A tryptophan presents its broad aromatic ring from a helix of our target, a tyrosine-type recombinase/integrase from Chloroflexales. Facing it is a 73-residue minibinder.

Target sequence: MPTTISTLLNEYILTLRHKGRTAATIKAYACDLRAAAEAFPQDISAIPRAALEAWLAEVPTASTQARKLASLRTFFAWCLARELITGDPTLGLEARSATRRLPRPVKGDGDRSILDAAIAGYPTVAYRLMFTLLREAGMRVGEVLALNVGDVNLAPGQEGLHVRDPKNRVERVVILGPNSTEQSMRLLRRHLKALGPDMPPTHPLFCSNRKTRVRYTTVVWHWNKLCAGAGLRDPDGTPRYTIHQLRHTAATELLEAGHQIETVQRRLGHRDIRTTMGYAEVSDAAVRAALEGGPRRS

Starting binder: MTEIQQEVFNAIVKQLYEQLETGEYDLSTLVPPNVEKITEDEMPDISPIIDNIYDMLENGKLEEAEEYIKKYQ

Structure prediction before any mutation:
């Protein structure tokens, strides 16, 4: 008499309910395990590690893969504790790192104008600057939040941000200039002045009223407030555009203005090997000249 | 937490859990309810908690996330 995922599933789900798991968590586990039961109809003792690994590899996103792996791990741990198996086939499996789909740019000249006015008028200077960096310089939210005071260089002819992204392990200099990033530079000067001259270079550029680095969800809250005030909401009340779309709008505008794709890719810190090969030979001076329209100089 | 902070926290957690089936957790799509009632001064108290929950869910740590959430309910 085979003991299969399918034959154990109802009993396992009841265990999760008795442990006080939420209905949403139970639904997610049940969904994952029903898919696994369909893929592996055999006795649970006969399911090899390699087959689970191959099945997980077919999953389209890293976050879905991580959830399915977690569902399998908790289920097989329960089987092991029940002595239904002698070894856990999920031991040593790892999920891939998350890869996110790039959002689409803000379309429509009217919506871009409304959005730009809302950003420019946002009352809290720090968040106005953050949104402006996303919109003008095409930075990621995580990159903006990771900035320290010492990452900002406003020396004439060398204006830029040293961008670090610990999650993606990418470093680059985002070139600033009076033609391509005028509002960012204006707001950076204003923000640094308000911080005062004595801030250590390791101090977060964007710090909450709790004196800690601003968190992503606080930025999301400000974004929702900005969109609500500007009337940029879908009928269900959600923001019509996400924060990620600001970066893609910036990239699209650079391409629409005729900048070479290699210049745009270097600005955005894309890790596509085919585009980075061209960028390996482009200097910061050449990128500045392309974005600002001035002659190349040393 | 204040009463409004608790309401916003619970609503955001509900939105994150509604996305569990797809596995596509994206903080940028969250719609905090009562955005006009909670102040910017109050958000820094709850946003680190929410960010931690998101990280746990994105990495498939559903049981850890549930236990963490219970501390704030």
């Amino acid at each position: 008499m085979p003991t299969t995922i399918s034959t154990l599933l109802n009993e396992y789900i009841l265990t999760l309910r008795h442990k006080g798991r939420t209905a949403a968590t139970i639904k997610a586990y049940a969904c994952d395990l029903r898919a696994a039961a369909e893929a592996f109809p055999q006795d649970i003792s006969a399911i090899p590690r390699a087959a689970l690994e191959a099945w997980l590899a077919e999953v389209p996103t890293a976050s879905t893969q991580a959830r399915k792996l977690a569902s399998l791990r908790t289920f097989f741990a329960w089987c092991l504790a029940r002595e239904l198996i002698t070894g856990d086939p999920t031991l040593g499996l790892e999920a891939r790192s998350a890869t996110r789909r790039l959002p689409r740019p803000v379309k429509g000249d009217g919506d871009r104008s409304i959005l730009d006015a809302a950003i420019a008028g946002y009352p809290t200077v720090a968040y106005r600057l953050m949104f402006t960096l996303l919109r003008e310089a095409g930075m990621r939210v995580g990159e903006v939040l990771a900035l320290n005071v010492g990452d900002v260089n406003l020396a004439p002819g060398q204006e830029g941000l040293h961008v670090r992204d610990p999650k993606n392990r990418v470093e680059r200099v985002v070139i600033l200039g009076p033609n391509s990033t005028e509002q960012s530079m204006r707001l950076l000067r204003r923000h640094l002045k308000a911080l005062g001259p004595d801030m250590p270079p390791t101090h977060p550029l964007f710090c909450s009223n709790r004196k800690t680095r601003v968190r992503y969800t606080t930025v999301v809250w400000h974004w929702n407030k900005l969109c609500a005030g500007a009337g940029l909401r879908d009928p269900d009340g959600t923001p019509r555009y996400t924060i990620h779309q600001l970066r893609h709008t910036a990239a699209t505008e650079l391409l629409e203005a005729g900048h070479q794709i290699e210049t745009v890719q270097r600005r955005l810190g894309h890790r596509d090997i085919r585009t980075t090969m061209g960028y390996a030979e482009v200097s910061d001076a050449a990128v500045r000249a392309a974005l600002e329209g001035g002659p190349r100089r040393s | 937490m204040t009463e409004i902070q608790q309401e916003v926290f619970n609503a955001i957690v509900k939105q994150l859990y509604e996305q569990l089936e797809t596995g596509e957790y994206d903080l940028s799509t969250l719609v905090p309810p009562n955005v006009e009632k909670i102040t910017e001064d109050e958000m820094p108290d709850i946003s680190p908690i929410i960010d931690n929950i998101y990280d746990m869910l994105e990495n498939g740590k559903l049981e850890e996330a549930e236990e963490y959430i219970k501390k704030y309910q």

That tryptophan is target Trp221, and binder Pro32, Val35, Ile38, Glu40 and Met43 start out gathered around it. Each design alters the best binder so far, called the parent, and is compared with it. All structures and binding changes here come from computation, with nothing measured at the bench.

## Design 1: Pro32

Is p.Pro32Asn a good idea or a bad one for binding?

Prediction: A bad one; modelled binding drops sharply.

In the parent, this loop proline rests against target Trp221 and Asn224. With asparagine, no reliable binding arrangement emerges. The proline ring restricts the backbone, so it may hold the loop in shape.

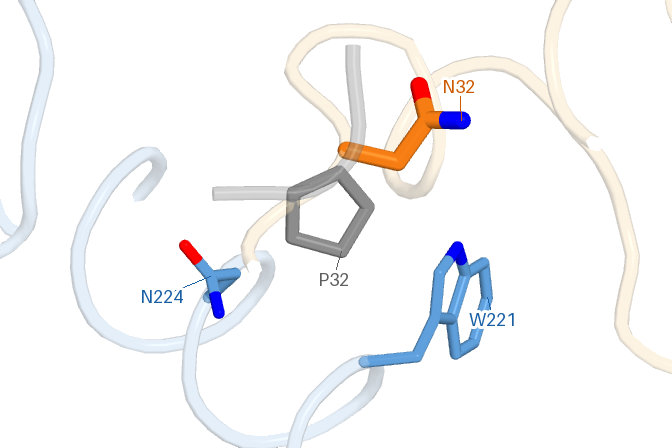
Binder p.Pro32Asn is overlaid on the parent's pose by target Trp221 and Asn224, with the old side chain gray, the new orange and the target's residues blue. These views use one predicted model apiece and draw its polar contacts as dashes; the text counts only contacts that most of the models share.

## Design 2: Gly23 and Asp51

Would the binder bind better or worse after p.Gly23Asp with p.Asp51Leu?

Prediction: Far worse, apparently.

The parent's Gly23 backbone hydrogen-bonds to target Ser63, while its Asp51, in helix 2, bonds to target Thr217 and the backbone of Tyr216 and Thr217. The variant cannot be placed with confidence. Leucine's side chain cannot form those bonds, but either replacement could be responsible.

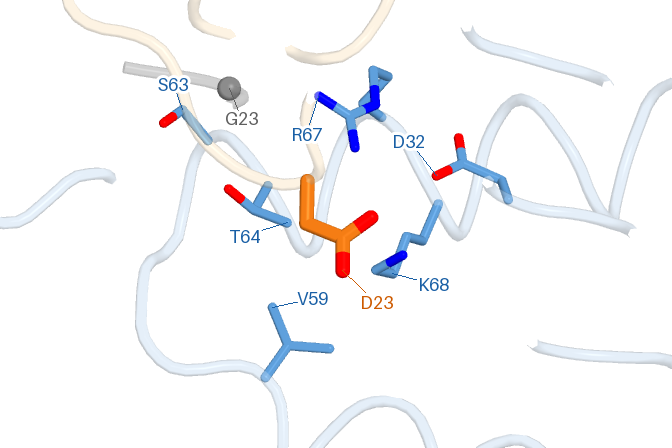
Binder p.Gly23Asp is overlaid on the parent's pose near target Ser63, Thr64 and Arg67.

## Design 3: Asp45

What would you expect from p.Asp45Glu?

Prediction: Expect much stronger binding, probably.

This helix 2 position keeps its salt bridge to target Arg210 and now also packs against that arginine, plausibly thanks to the extra methylene. Although binder Pro32 loses its contacts, this design becomes the parent.

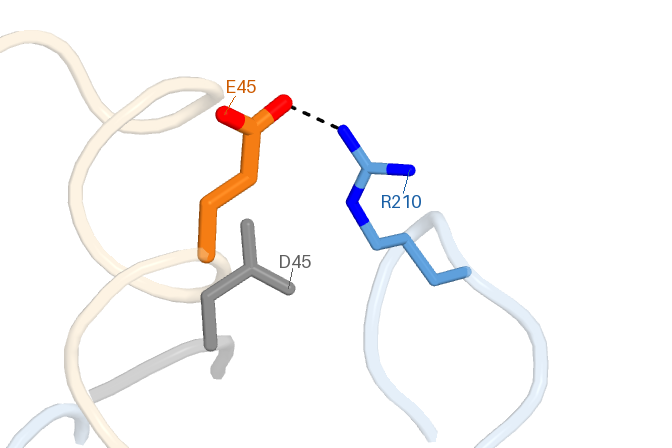
Binder p.Asp45Glu is shown beside target Arg210.

## Design 4: Ile38

A basic question: what does p.Ile38Leu do to affinity?

Prediction: It greatly reduces the computed affinity.

The parent's loop residue Ile38 leans on target Trp221, whereas the leucine version finds no convincing pose. Both side chains are hydrophobic and of similar size, so the position of the branch may matter.

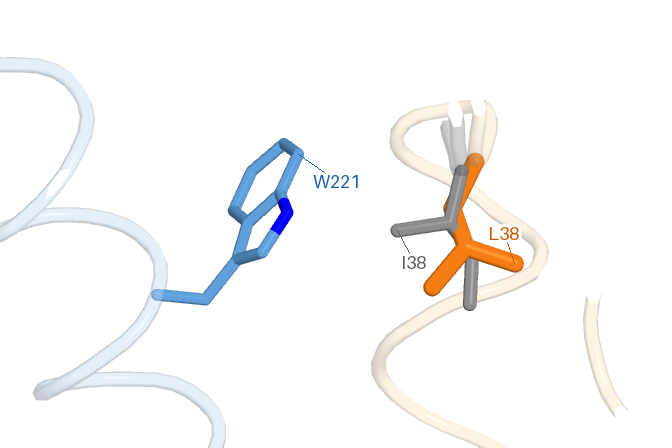
Binder p.Ile38Leu is overlaid on the parent's pose beside target Trp221.

## Design 5: Glu21 and Met43

How does p.Glu21Phe with p.Met43Trp look for binding?

Prediction: Unremarkable, with modelled binding about unchanged.

In helix 1, binder Glu21 only grazes target Cys31, while phenylalanine lies against target Arg67. Binder Trp43 keeps methionine's contact with target Trp221 and adds packing and a hydrogen bond at Thr217. However, the pose shifts and binder Ile38 leaves the target's tryptophan, so gains and losses may cancel. The parent stays.

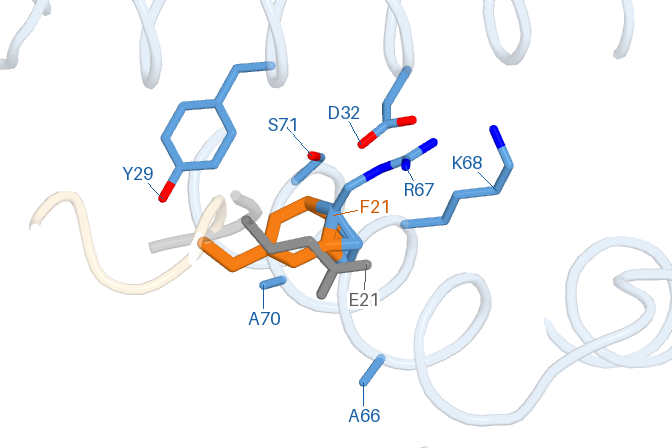
Binder p.Glu21Phe is shown near target Tyr29 and Arg67, with the parent overlaid on the new pose.

## Design 6: Thr22

Good idea or bad idea: p.Thr22Ser?

Prediction: Bad idea; expected binding falls steeply.

Binder Thr22, at the end of helix 1, brushes target Thr64 and Arg67, and serine makes no lasting contact. So small a local change hardly explains the result. Farther away, contacts with target Trp221, His222 and Asn209 are lost, while others form at Ile243 and His244.

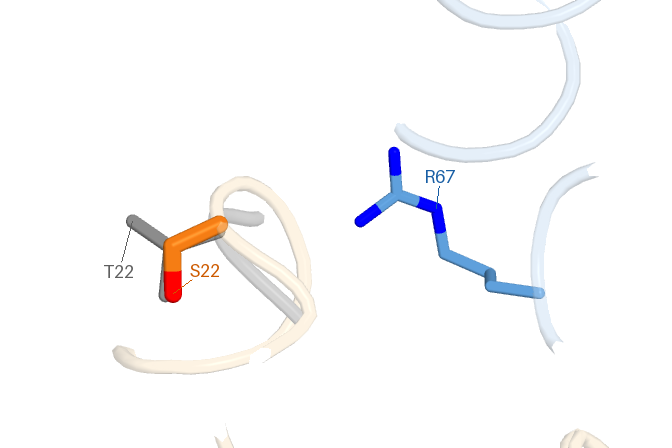
Binder p.Thr22Ser is shown near target Arg67, with the parent overlaid on the new pose.

## Design 7: Thr22 again

Is binding better or worse after p.Thr22Gln?

Prediction: Much worse, it appears.

Threonine's light touch on target Thr64 and Arg67 gives way to a complex with no dependable pose. Since both smaller and longer polar side chains fare badly, threonine's branched shape may support the binder's local structure.

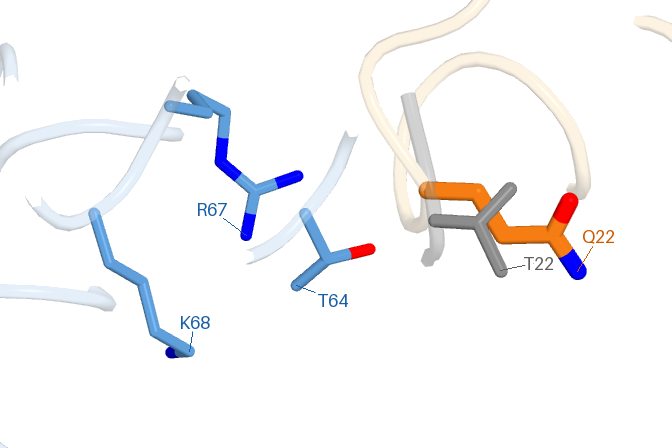
Binder p.Thr22Gln is shown with target Thr64, Arg67 and Lys68.

## Design 8: Val35

What should we expect if we apply p.Val35Phe?

Prediction: Expect stronger binding, most likely.

In the loop, valine touches target Trp221 and hydrogen-bonds to it through the backbone. Phenylalanine keeps both interactions and, in a shifted pose, also reaches target Thr217, Val220 and Asn224. Its larger ring seems to cover more of this helix. This design is the new parent.

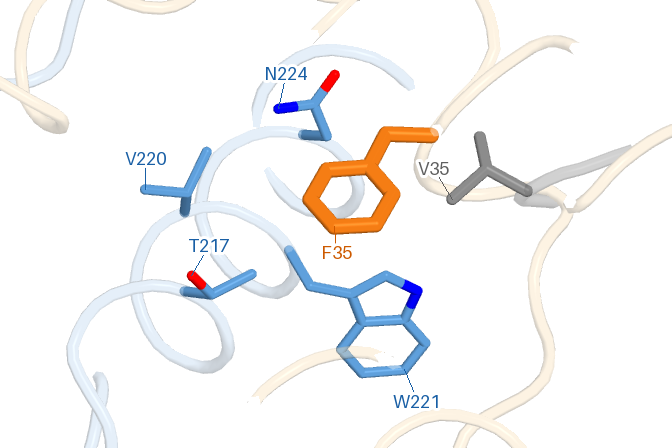
Binder p.Val35Phe is shown with target Thr217, Val220, Trp221 and Asn224.

## Design 9: Glu66

Put simply, what does p.Glu66Arg do to affinity?

Prediction: It leaves computed affinity roughly alone.

In the current parent, this helix 3 glutamate has no persistent partner on the target, and arginine finds none either. That may be why reversing the charge is tolerated, although the pose moves. The replacement is not kept.

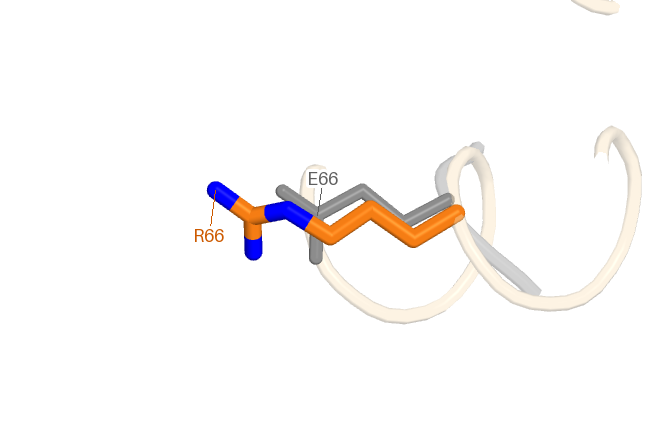
Binder p.Glu66Arg is shown with the parent overlaid on the new pose and no target residue near enough to draw.

## Design 10: Tyr25 and Pro44

How do p.Tyr25Phe and p.Pro44Glu look together?

Prediction: Promising; modelled binding improves.

Binder loop position 25 makes no steady contact with either ring, nor does Pro44 in helix 2. The new Glu44 nestles against target Ser208, Asn209, Arg210 and Thr218, hydrogen-bonding to the Asn209 backbone. An acid plausibly suits this polar, basic patch, but the pose shifts and neither replacement is tested alone. Both pass into the new parent.

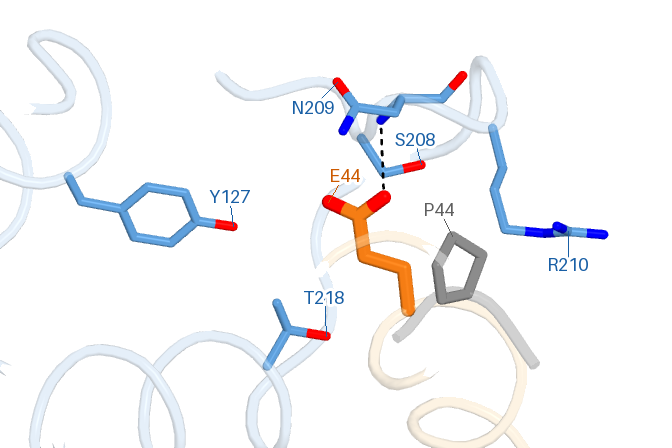
Binder p.Pro44Glu is shown with target Ser208, Asn209, Arg210 and Thr218.

## Design 11: Glu40

And p.Glu40Ile: a good idea or a bad one?

Prediction: Neither, really; expected binding holds steady.

In helix 2, isoleucine preserves glutamate's packing against target Trp221 but gives up the hydrogen bond to target His222. That bond therefore looks dispensable. The parent is retained.

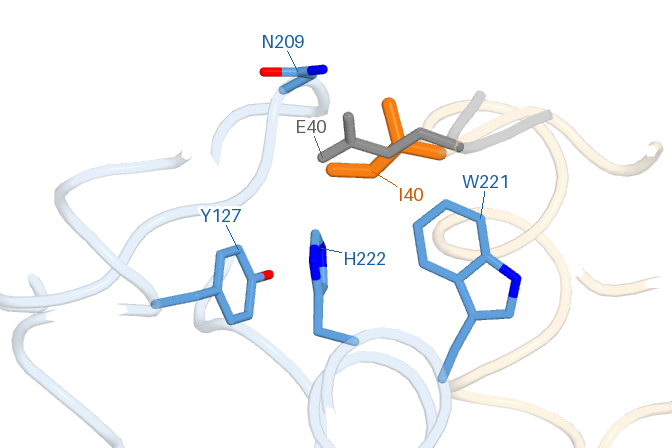
Binder p.Glu40Ile is shown near target Trp221 and His222.

## Design 12: Ser28

After p.Ser28Arg, would the binder hold the target more tightly or less?

Prediction: Less tightly, it seems.

This small loop serine fits against target Tyr216 and Ile243, whereas arginine merely skims target Pro239 and Thr242. Binder Asp26, Pro32 and Phe35 also lose contacts, suggesting that the bulk unsettles the loop.

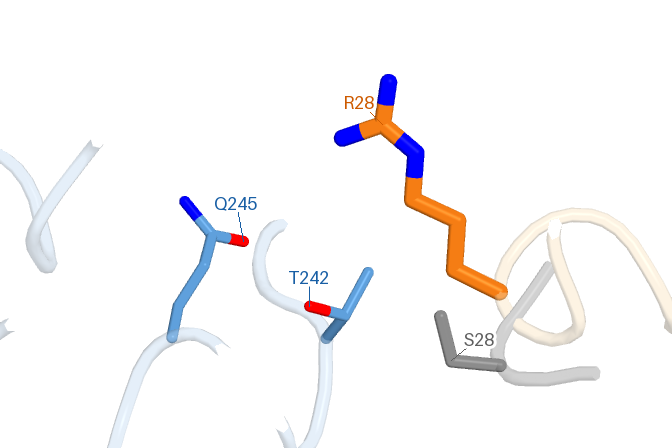
Binder p.Ser28Arg is shown near target Thr242 and Gln245, with the parent overlaid on the new pose.

## Design 13: Asp51

What would you expect of p.Asp51Glu against this target?

Prediction: Expect roughly unchanged binding.

Glutamate maintains aspartate's hydrogen bonds to target Tyr216 and Thr217 and adds a salt bridge to target Arg215. Meanwhile, the bridge from binder Glu58 to target Lys167 disappears, perhaps offsetting the gain. Aspartate stays.

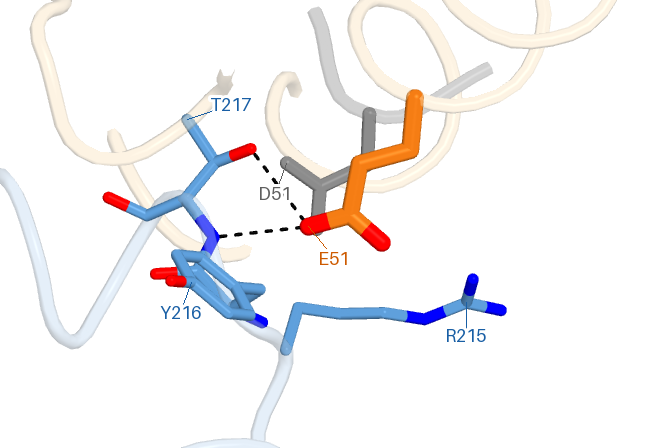
Binder p.Asp51Glu is shown with target Arg215, Tyr216 and Thr217.

## Design 14: Met43 and Ser47

Another plain question: what do p.Met43Tyr and p.Ser47His do to affinity?

Prediction: They cut modelled affinity severely.

In the parent's helix 2, Met43 touches target Trp221, while Ser47 sits against target Arg215 and Thr217 and hydrogen-bonds to Thr218. The variant has no trustworthy pose. Position 43 accommodates tryptophan in design 5, so crowding by histidine is a reasonable suspect, though unproven.

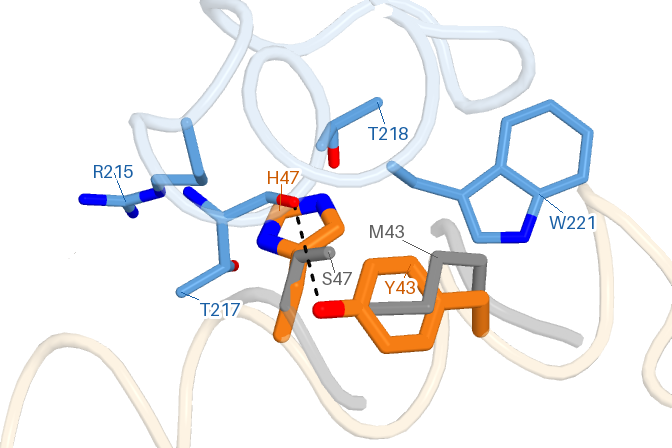
Binder p.Ser47His and p.Met43Tyr are shown with target Arg215, Thr217, Thr218 and Trp221.

## Design 15: Pro32 again

How does p.Pro32Leu look for binding?

Prediction: Poor; computed binding weakens.

Leucine retains proline's contact with target Trp221 and adds target Val220, but binder Phe35 loses its packing on the tryptophan. As with asparagine, the loop may miss proline's rigidity, and the parent stands.

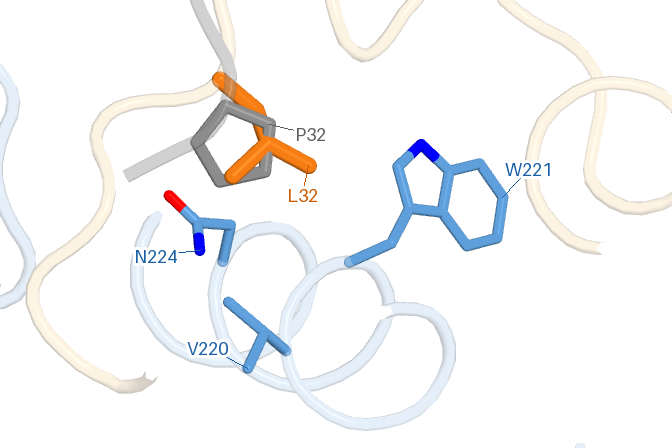
Binder p.Pro32Leu is shown with target Val220, Trp221 and Asn224.

## What does this target want?

The best overall is design 10, carrying p.Tyr25Phe, p.Val35Phe, p.Pro44Glu and p.Asp45Glu. It is predicted to bind far better than the starting binder, through a confidently modelled interface.

Final binder: MTEIQQEVFNAIVKQLYEQLETGEFDLSTLVPPNFEKITEDEMEEISPIIDNIYDMLENGKLEEAEEYIKKYQ

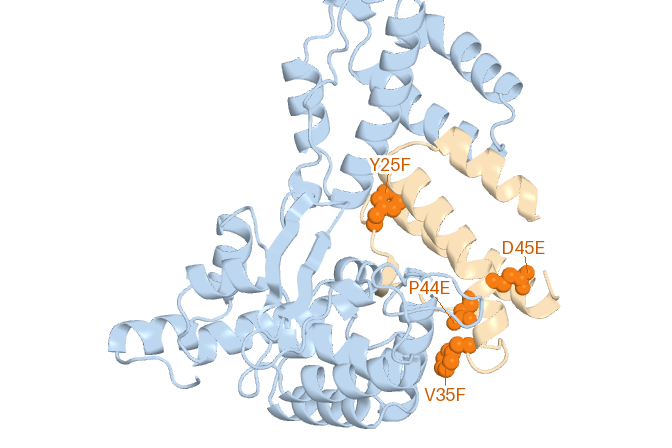
The whole final complex shows the target in pale blue and the binder in pale orange, with side chains that differ from the start as orange spheres.

The predictions favor a carefully shaped hydrophobic cluster around target Trp221: proline at binder position 32, phenylalanine at 35 and isoleucine at 38. Position 40 accepts either glutamate or isoleucine. Facing the target's Ser208 to Arg210 loop, they favor glutamate at binder position 45 and probably at 44, whose effect is not separated from that of binder Phe25.

Along target Arg215 to Thr218, they favor a carboxylate of either length at binder position 51 and, less certainly, a small hydrogen-bonding serine at 47. They argue against bulky arginine at binder position 28 and against giving up Pro32. Even conservative replacements of binder Thr22 or Ile38 carry a large predicted cost.